# Shaping an antibody against an Acinetobacter response regulator

The surface this antibody covers is made of helices and a connecting loop. It is rich in lysine and arginine, with an exposed tyrosine and a pair of glutamates among them. It belongs to a response regulator transcription factor from Acinetobacter, and the sequence shown may be just one domain of that protein.

Target: MIGSSGLEALSKREIQILEKLSRGCTDAEISESIFLSINTVKWHLRKIYNKLQVRSRMEAMNEAKKQGLIE

Starting antibody Fv: VH: QVQLVQSGAEVKKPGASVKVSCKGSGYTFPNNNMHWVRQAPGQRLEWIGEIQPRSANTKYNQKFKGRVTLTVDISASTAYMELSSLRSEDTAVYYCARLLFDEGAPFLDIWGQGTLVTVSS VL: DVVMTQSPLSLPVTPGEPASISCRSSQSLLGLTDVSFLNWYLQKPGQSPQLLIYGASNRDSGVPDRFSGSGSGTDFTLKISRVEAEDVGVYYCMQNAQTPSTFGQGTKVEIK

Predicted structure:
């Protein structure tokens, strides 16, 4: 589900990962819960950070909420 | 070709305000945060703040506490930095710079030409 | 604020010689994906800063391969294998891991 016109849309997997981050999950916990390697989770996180233009976990949560992508 | 073109040099008196513009071209302007950095004569580069064009989220260096305001006009592909209550130590070259990501790393890839702001009493 | 400390602050070189610049941060620059958010810039006389290295070790497009970056966490190095005349200027490391982003003092490289 995309929240903003003009941004590259976040994929369903990327939204799923953002939701886990918002609950405080570590990369390892995300890896276990969605059955991806830690390296694959990091690859998705890098794409999320680029699409949202954020550099920290807290920035990602704030930006995603502001754009209506989570909660 | 990606470019950031800034407004021209300004001479101001203490207590005044200055607004510097930064027009981006050659890319989709709202896709990247805009950062602002200054350099006083003979000094290191100093980060001022950044703005996310789509959300209007800003972050500021607390050194400037309440004196700096960052805005964007997406339809004009232009970012603005306004610095108020100017002091002589605000004399510097002010740069805008675009945030880019590659290999998970953030960096400022394209910089404007710089705008000299001189504050003299 | 993360304090960035460069050494040396002045580095006179003879053309063709190697140069090495150290940058240390007061805190780890590792991001959430274990990438160090450390960048190197060159500011040539009278010019805007130009990016050389991002993510500690990745050369920007068009940067000659005589430039290399290394290090992780808090301790970083920029090397120039053979300095050329066009390499004169001030080199800055920059961290982009925490707000406010901060720069080192700069290292002035000049031909002697």
């Amino acid at each position: 589900m995309i929240g903003s016109s003009g941004l590259e849309a976040l994929s369903k997997r990327e939204i799923q990962i953002l939701e886990k981050l918002s609950r405080g999950c570590t990369d390892a916990e995300i890896s276990e819960s969605i059955f991806l390697s830690i390296n694959t989770v990091k690859w998705h996180l890098r794409k999320i950070y680029n699409k949202l233009q954020v550099r920290s976990r807290m920035e990602a949560m704030n930006e995603a909420k502001k754009q209506g992508l989570i909660e | 070709q990606v470019q950031l073109v800034q407004s021209g040099a300004e001479v101001k008196k203490p207590g005044a305000s200055v607004k510097v513009s930064c027009k981006g071209s050659g890319y989709t302007f709202p896709n990247n945060n805009m950062h602002w950095v200054r350099q006083a004569p003979g000094q290191r580069l100093e980060w001022i703040g950044e703005i996310q064009p789509r959300s209007a989220n800003t972050k500021y260096n607390q050194k400037f506490k309440g004196r700096v305001t960052l805005t964007v006009d997406i339809s004009a592909s232009t970012a603005y930095m306004e610095l108020s209550s100017l002091r002589s130590e605000d004399t510097a070259v002010y740069y805008c710079a675009r945030l880019l990501f590659d290999e998970g790393a953030p960096f400022l890839d394209i910089w404007g030409q710089g705008t000299l702001v001189t504050v003299s009493s | 604020d993360v304090v960035m400390t460069q050494s040396p602050l002045s580095l006179p070189v003879t053309p063709g010689e190697p140069a090495s610049i150290s940058c240390r941060s007061s805190q780890s620059l590792l991001g959430l994906t274990d990438v160090s958010f450390l960048n190197w810039y060159l500011q040539k006389p009278g010019q805007s800063p130009q990016l050389l290295i991002y993510g500690a070790s990745n050369r920007d497009s068009g940067v000659p391969d005589r430039f290399s970056g290394s290090g992780s966490g808090t301790d970083f190095t920029l090397k120039i294998s053979r300095v050329e005349a066009e390499d004169v200027g001030v080199y800055y490391c920059m961290q982009n891991a925490q707000t406010p982003s901060t720069f080192g003092q700069g290292t002035k490289v000049e031909i002697k």

All structures and binding effects here are computed, not measured. Numbering runs sequentially along each chain, and antibody residues are marked heavy or light. Each round compares a variant with the parent, the best design so far.

## Round 1: heavy S55W and G104Y

Heavy Ser55 in CDR-H2 hydrogen-bonds to target Glu63, while heavy Gly104 in CDR-H3 grazes target Arg46. What is the binding verdict on this pair of changes?

Prediction: Unfavorable, with much weaker binding. No reliable complex emerges. Either ring may be too bulky for its site, but their effects cannot be separated. The starting design remains the parent.

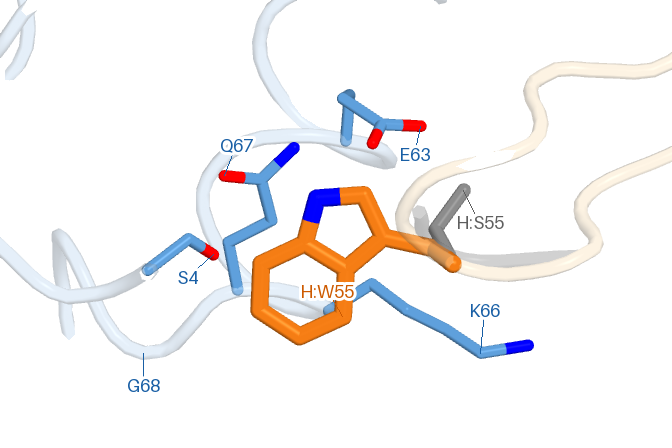
Heavy S55W is laid onto the parent's pose, with the old side chain gray, the new one orange and target residues, including Glu63 and Lys66, blue. Only one of the repeated predictions is pictured each time, with dashes for its possible hydrogen bonds; a bond that most other predictions lack is treated as absent in the text.

## Round 2: heavy F101W

Heavy Phe101 in CDR-H3 rests against target Tyr49, Asn50, Gln53 and Arg55. Does tryptophan here reduce binding?

Prediction: Yes, it reduces it sharply. The antibody's placement becomes uncertain, perhaps because the larger ring fits this space poorly. Phenylalanine stays.

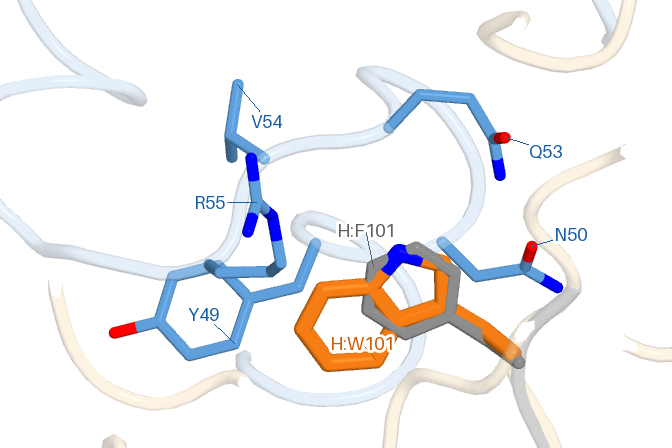
Heavy F101W is overlaid on the parent's pose among target Tyr49, Asn50, Gln53 and Arg55.

## Round 3: light L32S and F37Q

In CDR-L1, light Leu32 lies against target Tyr49, and light Phe37 against target Arg55. Are these changes enhancing, neutral or detrimental to affinity?

Prediction: Strongly detrimental. The variant has no dependable pose. Two nonpolar contact surfaces disappear together, and either loss could be responsible. Neither change is kept.

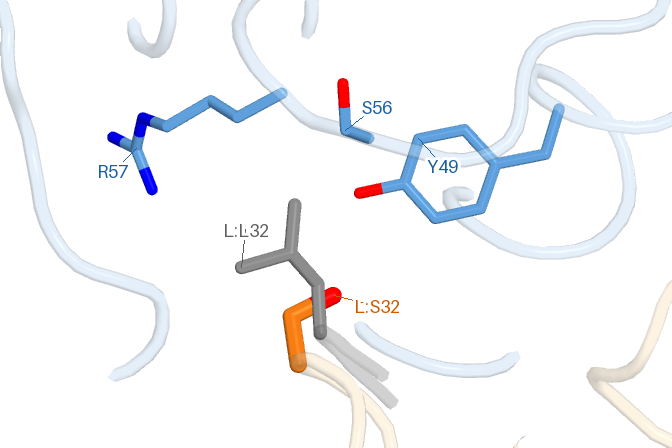
Light L32S is shown on the parent's pose beside target Tyr49, Ser56 and Arg57.

## Round 4: heavy N33L and L99S

Heavy Asn33 in CDR-H1 nestles against target Gln53, each hydrogen-bonding to the other's backbone. Heavy Leu99 in CDR-H3 only brushes that glutamine. How do these changes look for binding?

Prediction: Poor; binding deteriorates greatly. The modelled complex is unreliable. Leucine's side chain cannot hydrogen-bond as asparagine's does, while serine may leave a gap, so either could contribute. The parent stands.

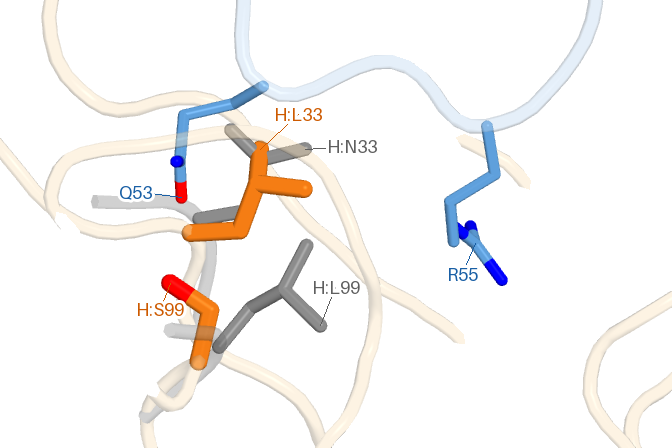
Heavy N33L and L99S are placed on the parent's pose near target Gln53 and Arg55.

## Round 5: heavy Q52N and light F37Y

Heavy Gln52 in CDR-H2 hydrogen-bonds to the backbone of target Leu52 and touches target Glu63. Light Phe37 leans on target Arg55. Do these substitutions tend to improve or spoil binding?

Prediction: They tend to improve it. Heavy Asn52 keeps the backbone bond and adds a hydrogen bond to target Glu63, while light Tyr37 preserves the arginine contact. The shorter amide may be better placed to reach both partners, though neither change can be credited alone. Both enter the new parent.

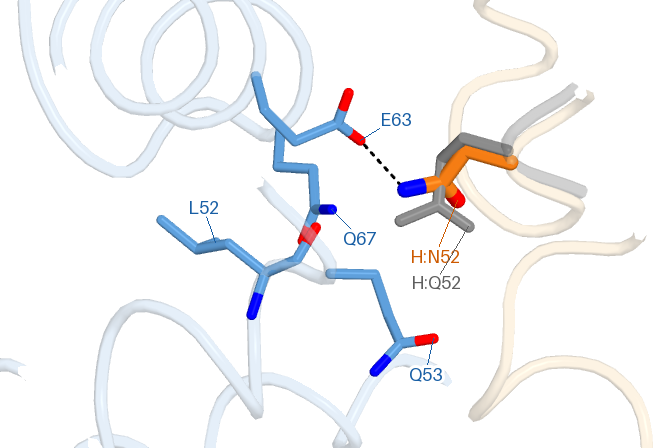
Heavy Q52N appears with target Leu52, Gln53 and Glu63.

## Round 6: light Y37E

Light Tyr37 now sits against target Arg55. What is the verdict on putting glutamate there?

Prediction: Unfavorable, with far weaker binding. No trustworthy pose is found. An acid could in principle pair with arginine, but the flat face of a ring seems to matter more here. Tyrosine stays.

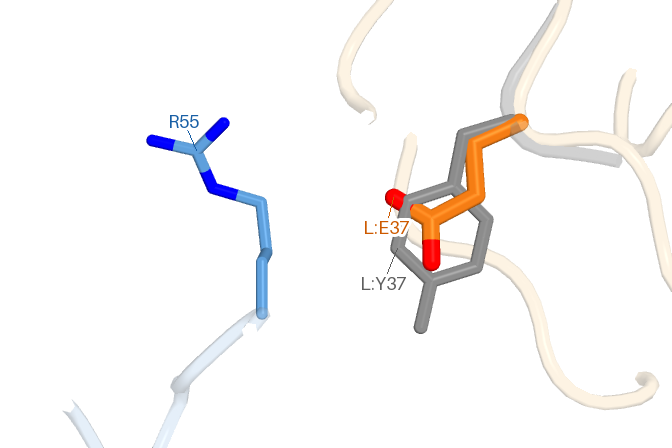
Light Y37E is overlaid on the parent's pose next to target Arg55.

## Round 7: heavy R54Y and S55Q

In CDR-H2, heavy Arg54 touches target Gly6 and hydrogen-bonds to the backbone of target Lys51. Heavy Ser55 bonds to target Glu63 and contacts target Lys66. Do these changes reduce binding?

Prediction: Yes, by a wide margin. The complex is too uncertain to interpret. Losing the arginine's hydrogen bond or crowding the serine's site could each explain it. Both changes are dropped.

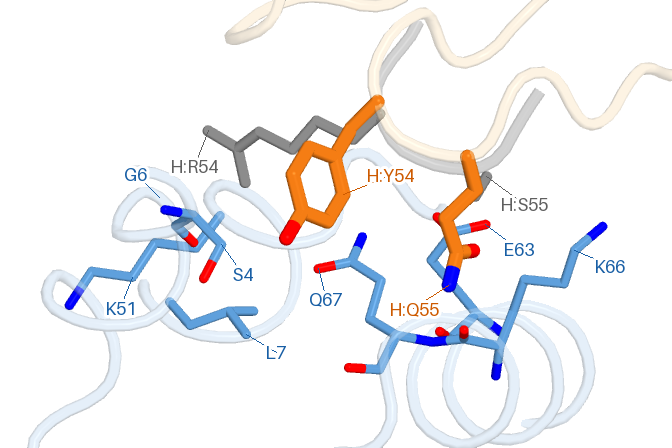
Heavy R54Y and S55Q are shown on the parent's pose with target Gly6, Lys51, Glu63 and Lys66.

## Round 8: light Y37L

Leucine replaces the ring that light Tyr37 presents to target Arg55. Is the effect on affinity enhancing, neutral or detrimental?

Prediction: Severely detrimental. The antibody finds no convincing position. Hydrophobicity alone appears insufficient, plausibly because a branched side chain cannot offer arginine an aromatic face. The parent is unchanged.

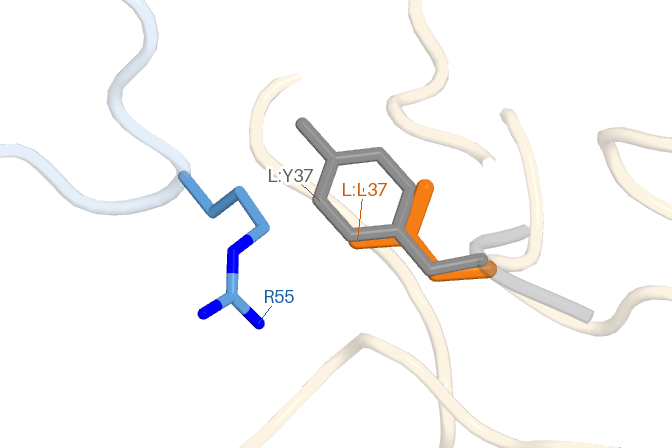
Light Y37L is laid onto the parent's pose beside target Arg55.

## Round 9: light L32K

In this parent, light Leu32 touches target Tyr49, Arg55 and Ser56. How does lysine look for binding?

Prediction: Poor; binding falls steeply. There is no reliable structure to inspect, but a positive charge near target Arg55 and Arg57 would probably be repelled. The change is discarded.

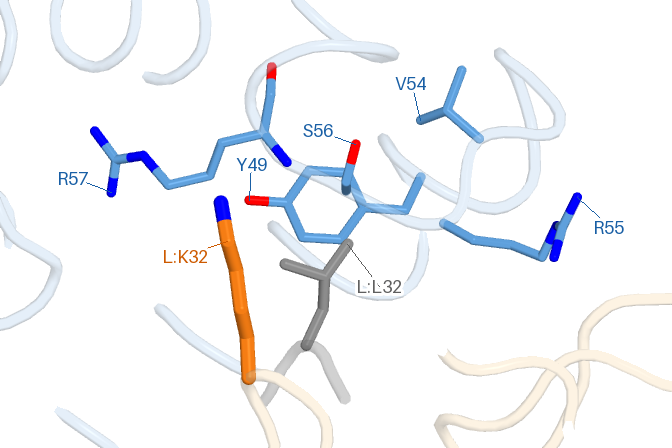
Light L32K is placed on the parent's pose near target Tyr49, Arg55, Ser56 and Arg57.

## Round 10: heavy S55D and N57A

Heavy Ser55 hydrogen-bonds to target Glu63 and touches target Lys66, and its CDR-H2 neighbor, heavy Asn57, hydrogen-bonds to both. Would you expect this pair to improve or spoil binding?

Prediction: It spoils it badly. Heavy Asp55 gains a salt bridge to target Lys66, but heavy Ala57 makes no lasting contact, and neither bonds to target Glu63. Heavy Asn33 also loses its hold on target Gln53. These losses seem to outweigh the salt bridge and some extra packing by heavy Phe101 and light Thr33. Neither change can be blamed alone, and neither is kept.

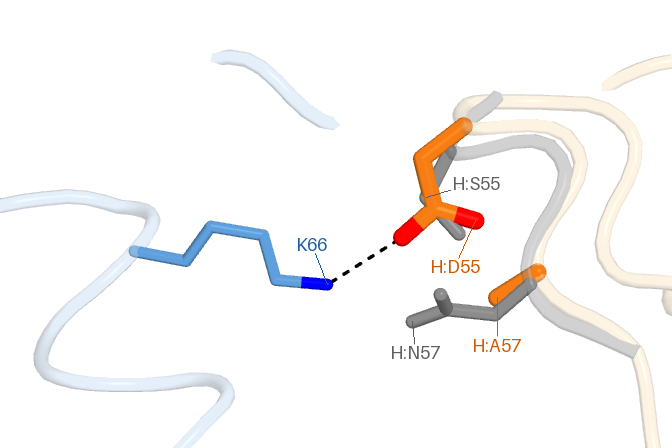
Heavy S55D and N57A appear near target Lys66, with the parent laid onto the variant's pose.

## Round 11: light T33I

Light Thr33 in CDR-L1 contacts target Lys42 and Arg46, hydrogen-bonding to the arginine through both backbone and side chain. What is the binding verdict on isoleucine?

Prediction: Unfavorable, with weaker binding. Light Ile33 only skims target Arg46, and light Asp34 loses its salt bridge to target Lys42. Added packing elsewhere apparently cannot compensate. This charged edge likely suits the smaller, polar threonine, which stays.

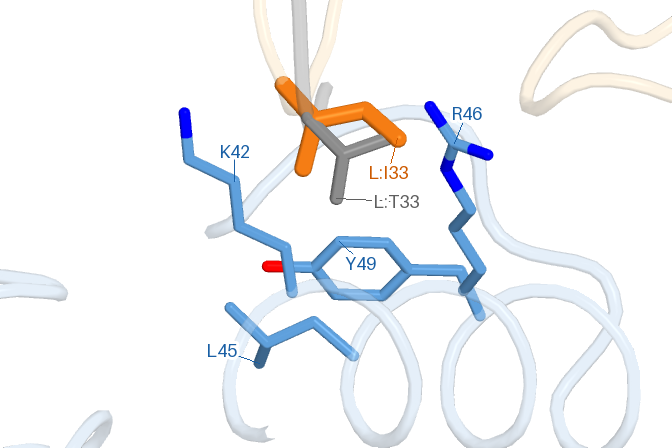
Light T33I is shown with target Lys42, Leu45, Arg46 and Tyr49.

## Round 12: heavy N57T

Heavy Asn57 hydrogen-bonds to target Glu63 and Lys66. Does threonine here reduce binding?

Prediction: No, it increases it. Heavy Thr57 bonds to the same partners, so the contacts do not explain the gain. Its less flexible side chain may simply be easier to hold in place. This variant becomes the parent.

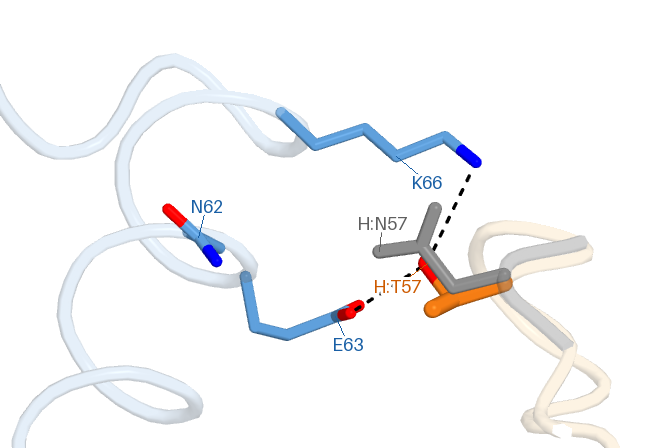
Heavy N57T appears beside target Asn62, Glu63 and Lys66.

## Round 13: heavy N33S

Heavy Asn33 holds target Gln53 through packing and reciprocal hydrogen bonds. How would you classify serine's effect on affinity: enhancing, neutral or detrimental?

Prediction: Highly detrimental. Heavy Ser33 retains only the bond made by its own backbone. New contacts from heavy Phe101 to target Tyr49 and from light Ser101 to target Arg55 do not make up the difference. Serine is probably too short to reach the target's backbone, and asparagine stays.

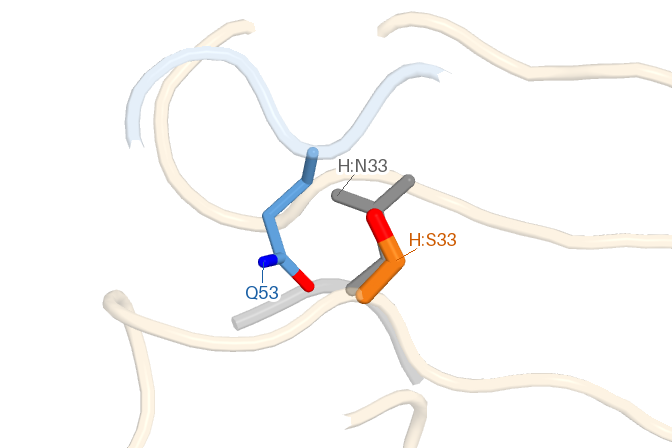
Heavy N33S is shown against target Gln53.

## Round 14: heavy T57K

Heavy Thr57 bridges target Glu63 and Lys66 with hydrogen bonds. How does lysine look for binding here?

Prediction: Poor; binding deteriorates drastically. No credible pose results. A long, positive side chain may overshoot the glutamate and repel the target's lysine, whereas a short, neutral, polar one can engage both. Threonine is retained.

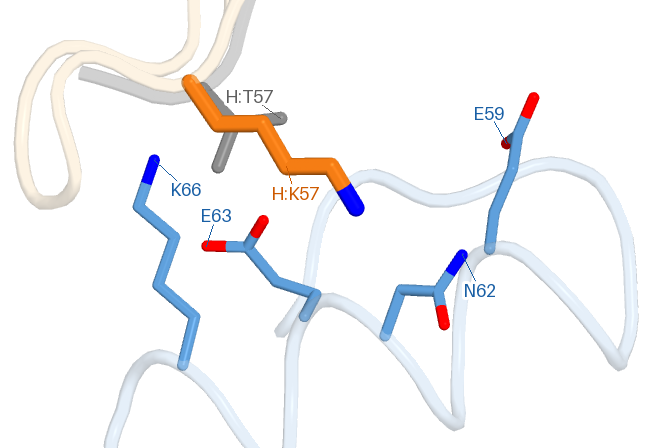
Heavy T57K is overlaid on the parent's pose with target Glu59, Glu63 and Lys66.

## Round 15: light L32D

Light Leu32 rests on target Tyr49, Arg55 and Ser56. Does aspartate tend to improve or spoil binding?

Prediction: It tends to improve it. Light Asp32 packs against target Tyr49 and Arg57, hydrogen-bonding to the tyrosine and to the arginine's backbone. Heavy Phe101 and light Thr33 also close in on target Tyr49. That threonine gains contact with target Leu45 but gives up target Lys42 and its side-chain bond to target Arg46.

A short hydrogen-bond acceptor with a negative charge plausibly suits this basic patch, although no salt bridge appears. That reading also fits the result with lysine. The change joins the parent.

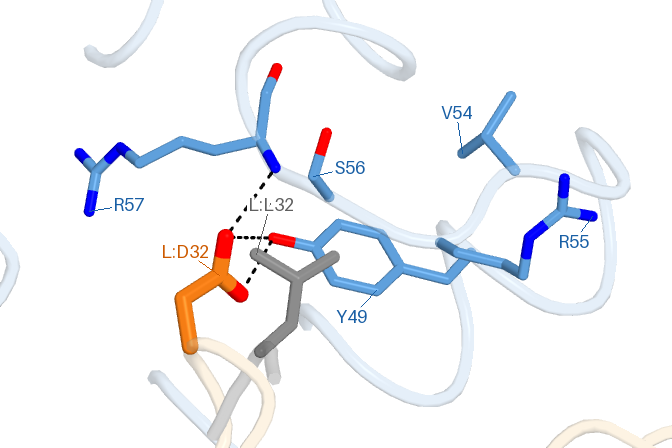
Light L32D appears among target Tyr49, Arg55, Ser56 and Arg57.

## Round 16: heavy F101W

In the current parent, heavy Phe101 lies against target Tyr49, Asn50 and Gln53. What is the verdict on tryptophan in this setting?

Prediction: Unfavorable, with weaker binding, though the drop is smaller than in round 2. Heavy Trp101 keeps target Tyr49 and Asn50 but trades Gln53 for Arg55. Light Thr33 regains its earlier contacts, while heavy Arg54 loses its bond to the backbone of target Lys51. The bigger ring may nudge the whole interface out of place. Phenylalanine stays.

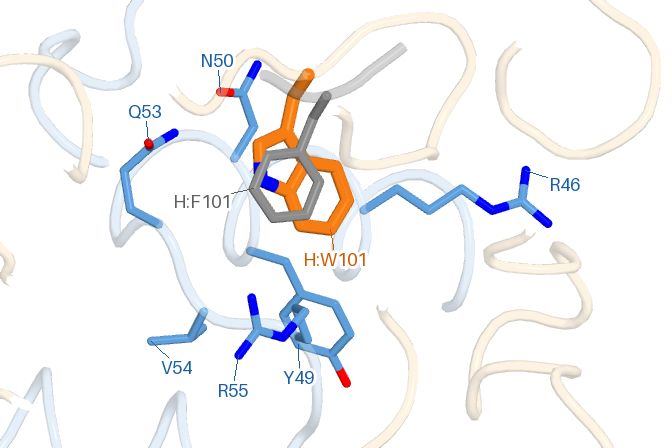
Heavy F101W is shown with target Tyr49, Asn50, Gln53 and Arg55.

## Round 17: light Y37W

Light Tyr37 lies against target Arg55 and, in this parent, also hydrogen-bonds to its backbone. Does tryptophan reduce binding?

Prediction: Yes, it reduces it greatly. Light Trp37 touches target Tyr49 and Arg55 but lacks the backbone bond. Light Val35 loses its packing against target Arg46, as does light Asn96 against target Arg55, although light Ser101 gains a hydrogen bond to the latter. The site seems sized for a single ring, and tyrosine is kept.

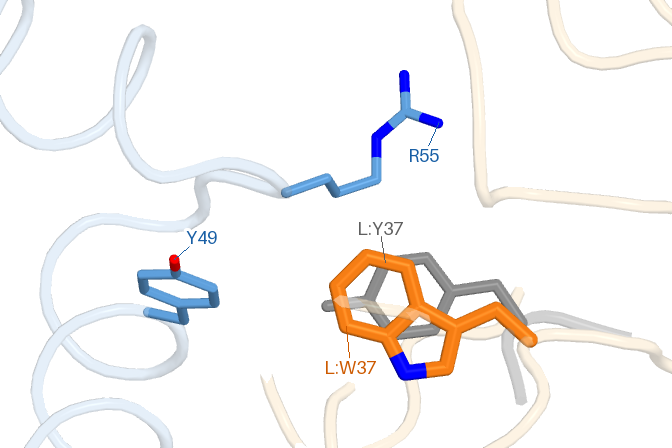
Light Y37W appears beside target Tyr49 and Arg55.

## The resulting design

The best design is the round 15 variant, which carries heavy Q52N and N57T with light L32D and F37Y. Its predicted binding is far better than that of the start.

Final antibody Fv: VH: QVQLVQSGAEVKKPGASVKVSCKGSGYTFPNNNMHWVRQAPGQRLEWIGEINPRSATTKYNQKFKGRVTLTVDISASTAYMELSSLRSEDTAVYYCARLLFDEGAPFLDIWGQGTLVTVSS VL: DVVMTQSPLSLPVTPGEPASISCRSSQSLLGDTDVSYLNWYLQKPGQSPQLLIYGASNRDSGVPDRFSGSGSGTDFTLKISRVEAEDVGVYYCMQNAQTPSTFGQGTKVEIK

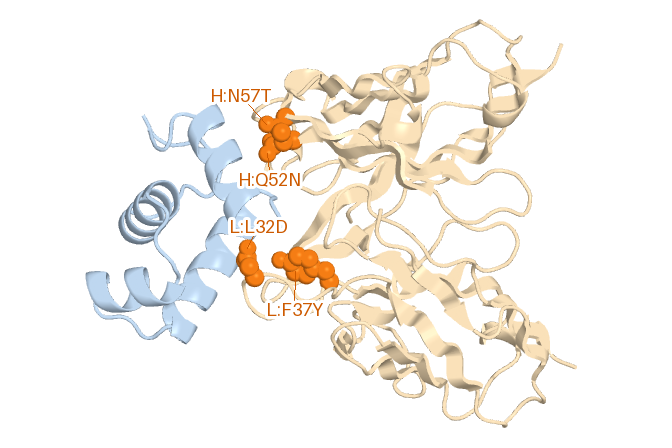
The whole final complex shows the target in pale blue and the antibody in pale orange, with side chains that differ from the start as orange spheres.

## What this target wants from a binder

At the target's central loop, the predictions favor single aromatic rings and hydrogen bonds to exposed backbone. Light Tyr37 offers both to target Arg55, which in the model also forms a salt bridge with heavy Glu50 and contacts heavy Pro106 and light Asn96. Heavy Phe101 covers target Tyr49, Asn50 and Gln53. Short amides, heavy Asn33 and Asn52, reach the backbones of target Gln53 and Leu52, respectively.

On either side, the predictions favor compact polar residues. Neutral heavy Ser55 and Thr57 suit the mixed charges of target Glu63 and Lys66. On the basic flank, light Asp32 engages target Tyr49 and Arg57, light Thr33 meets target Arg46, and light Asp34 pairs with target Lys42.

The predictions argue against tryptophan at heavy 101 or light 37, losing the ring at light 37, lysine at light 32 or heavy 57, serine at heavy 33 and isoleucine at light 33. Replacing heavy Ser55 also looks risky, though it is only tested alongside other changes. Across this charged surface, a complementary charge appears to help only where the side chain also fits and the surrounding hydrogen bonds largely survive.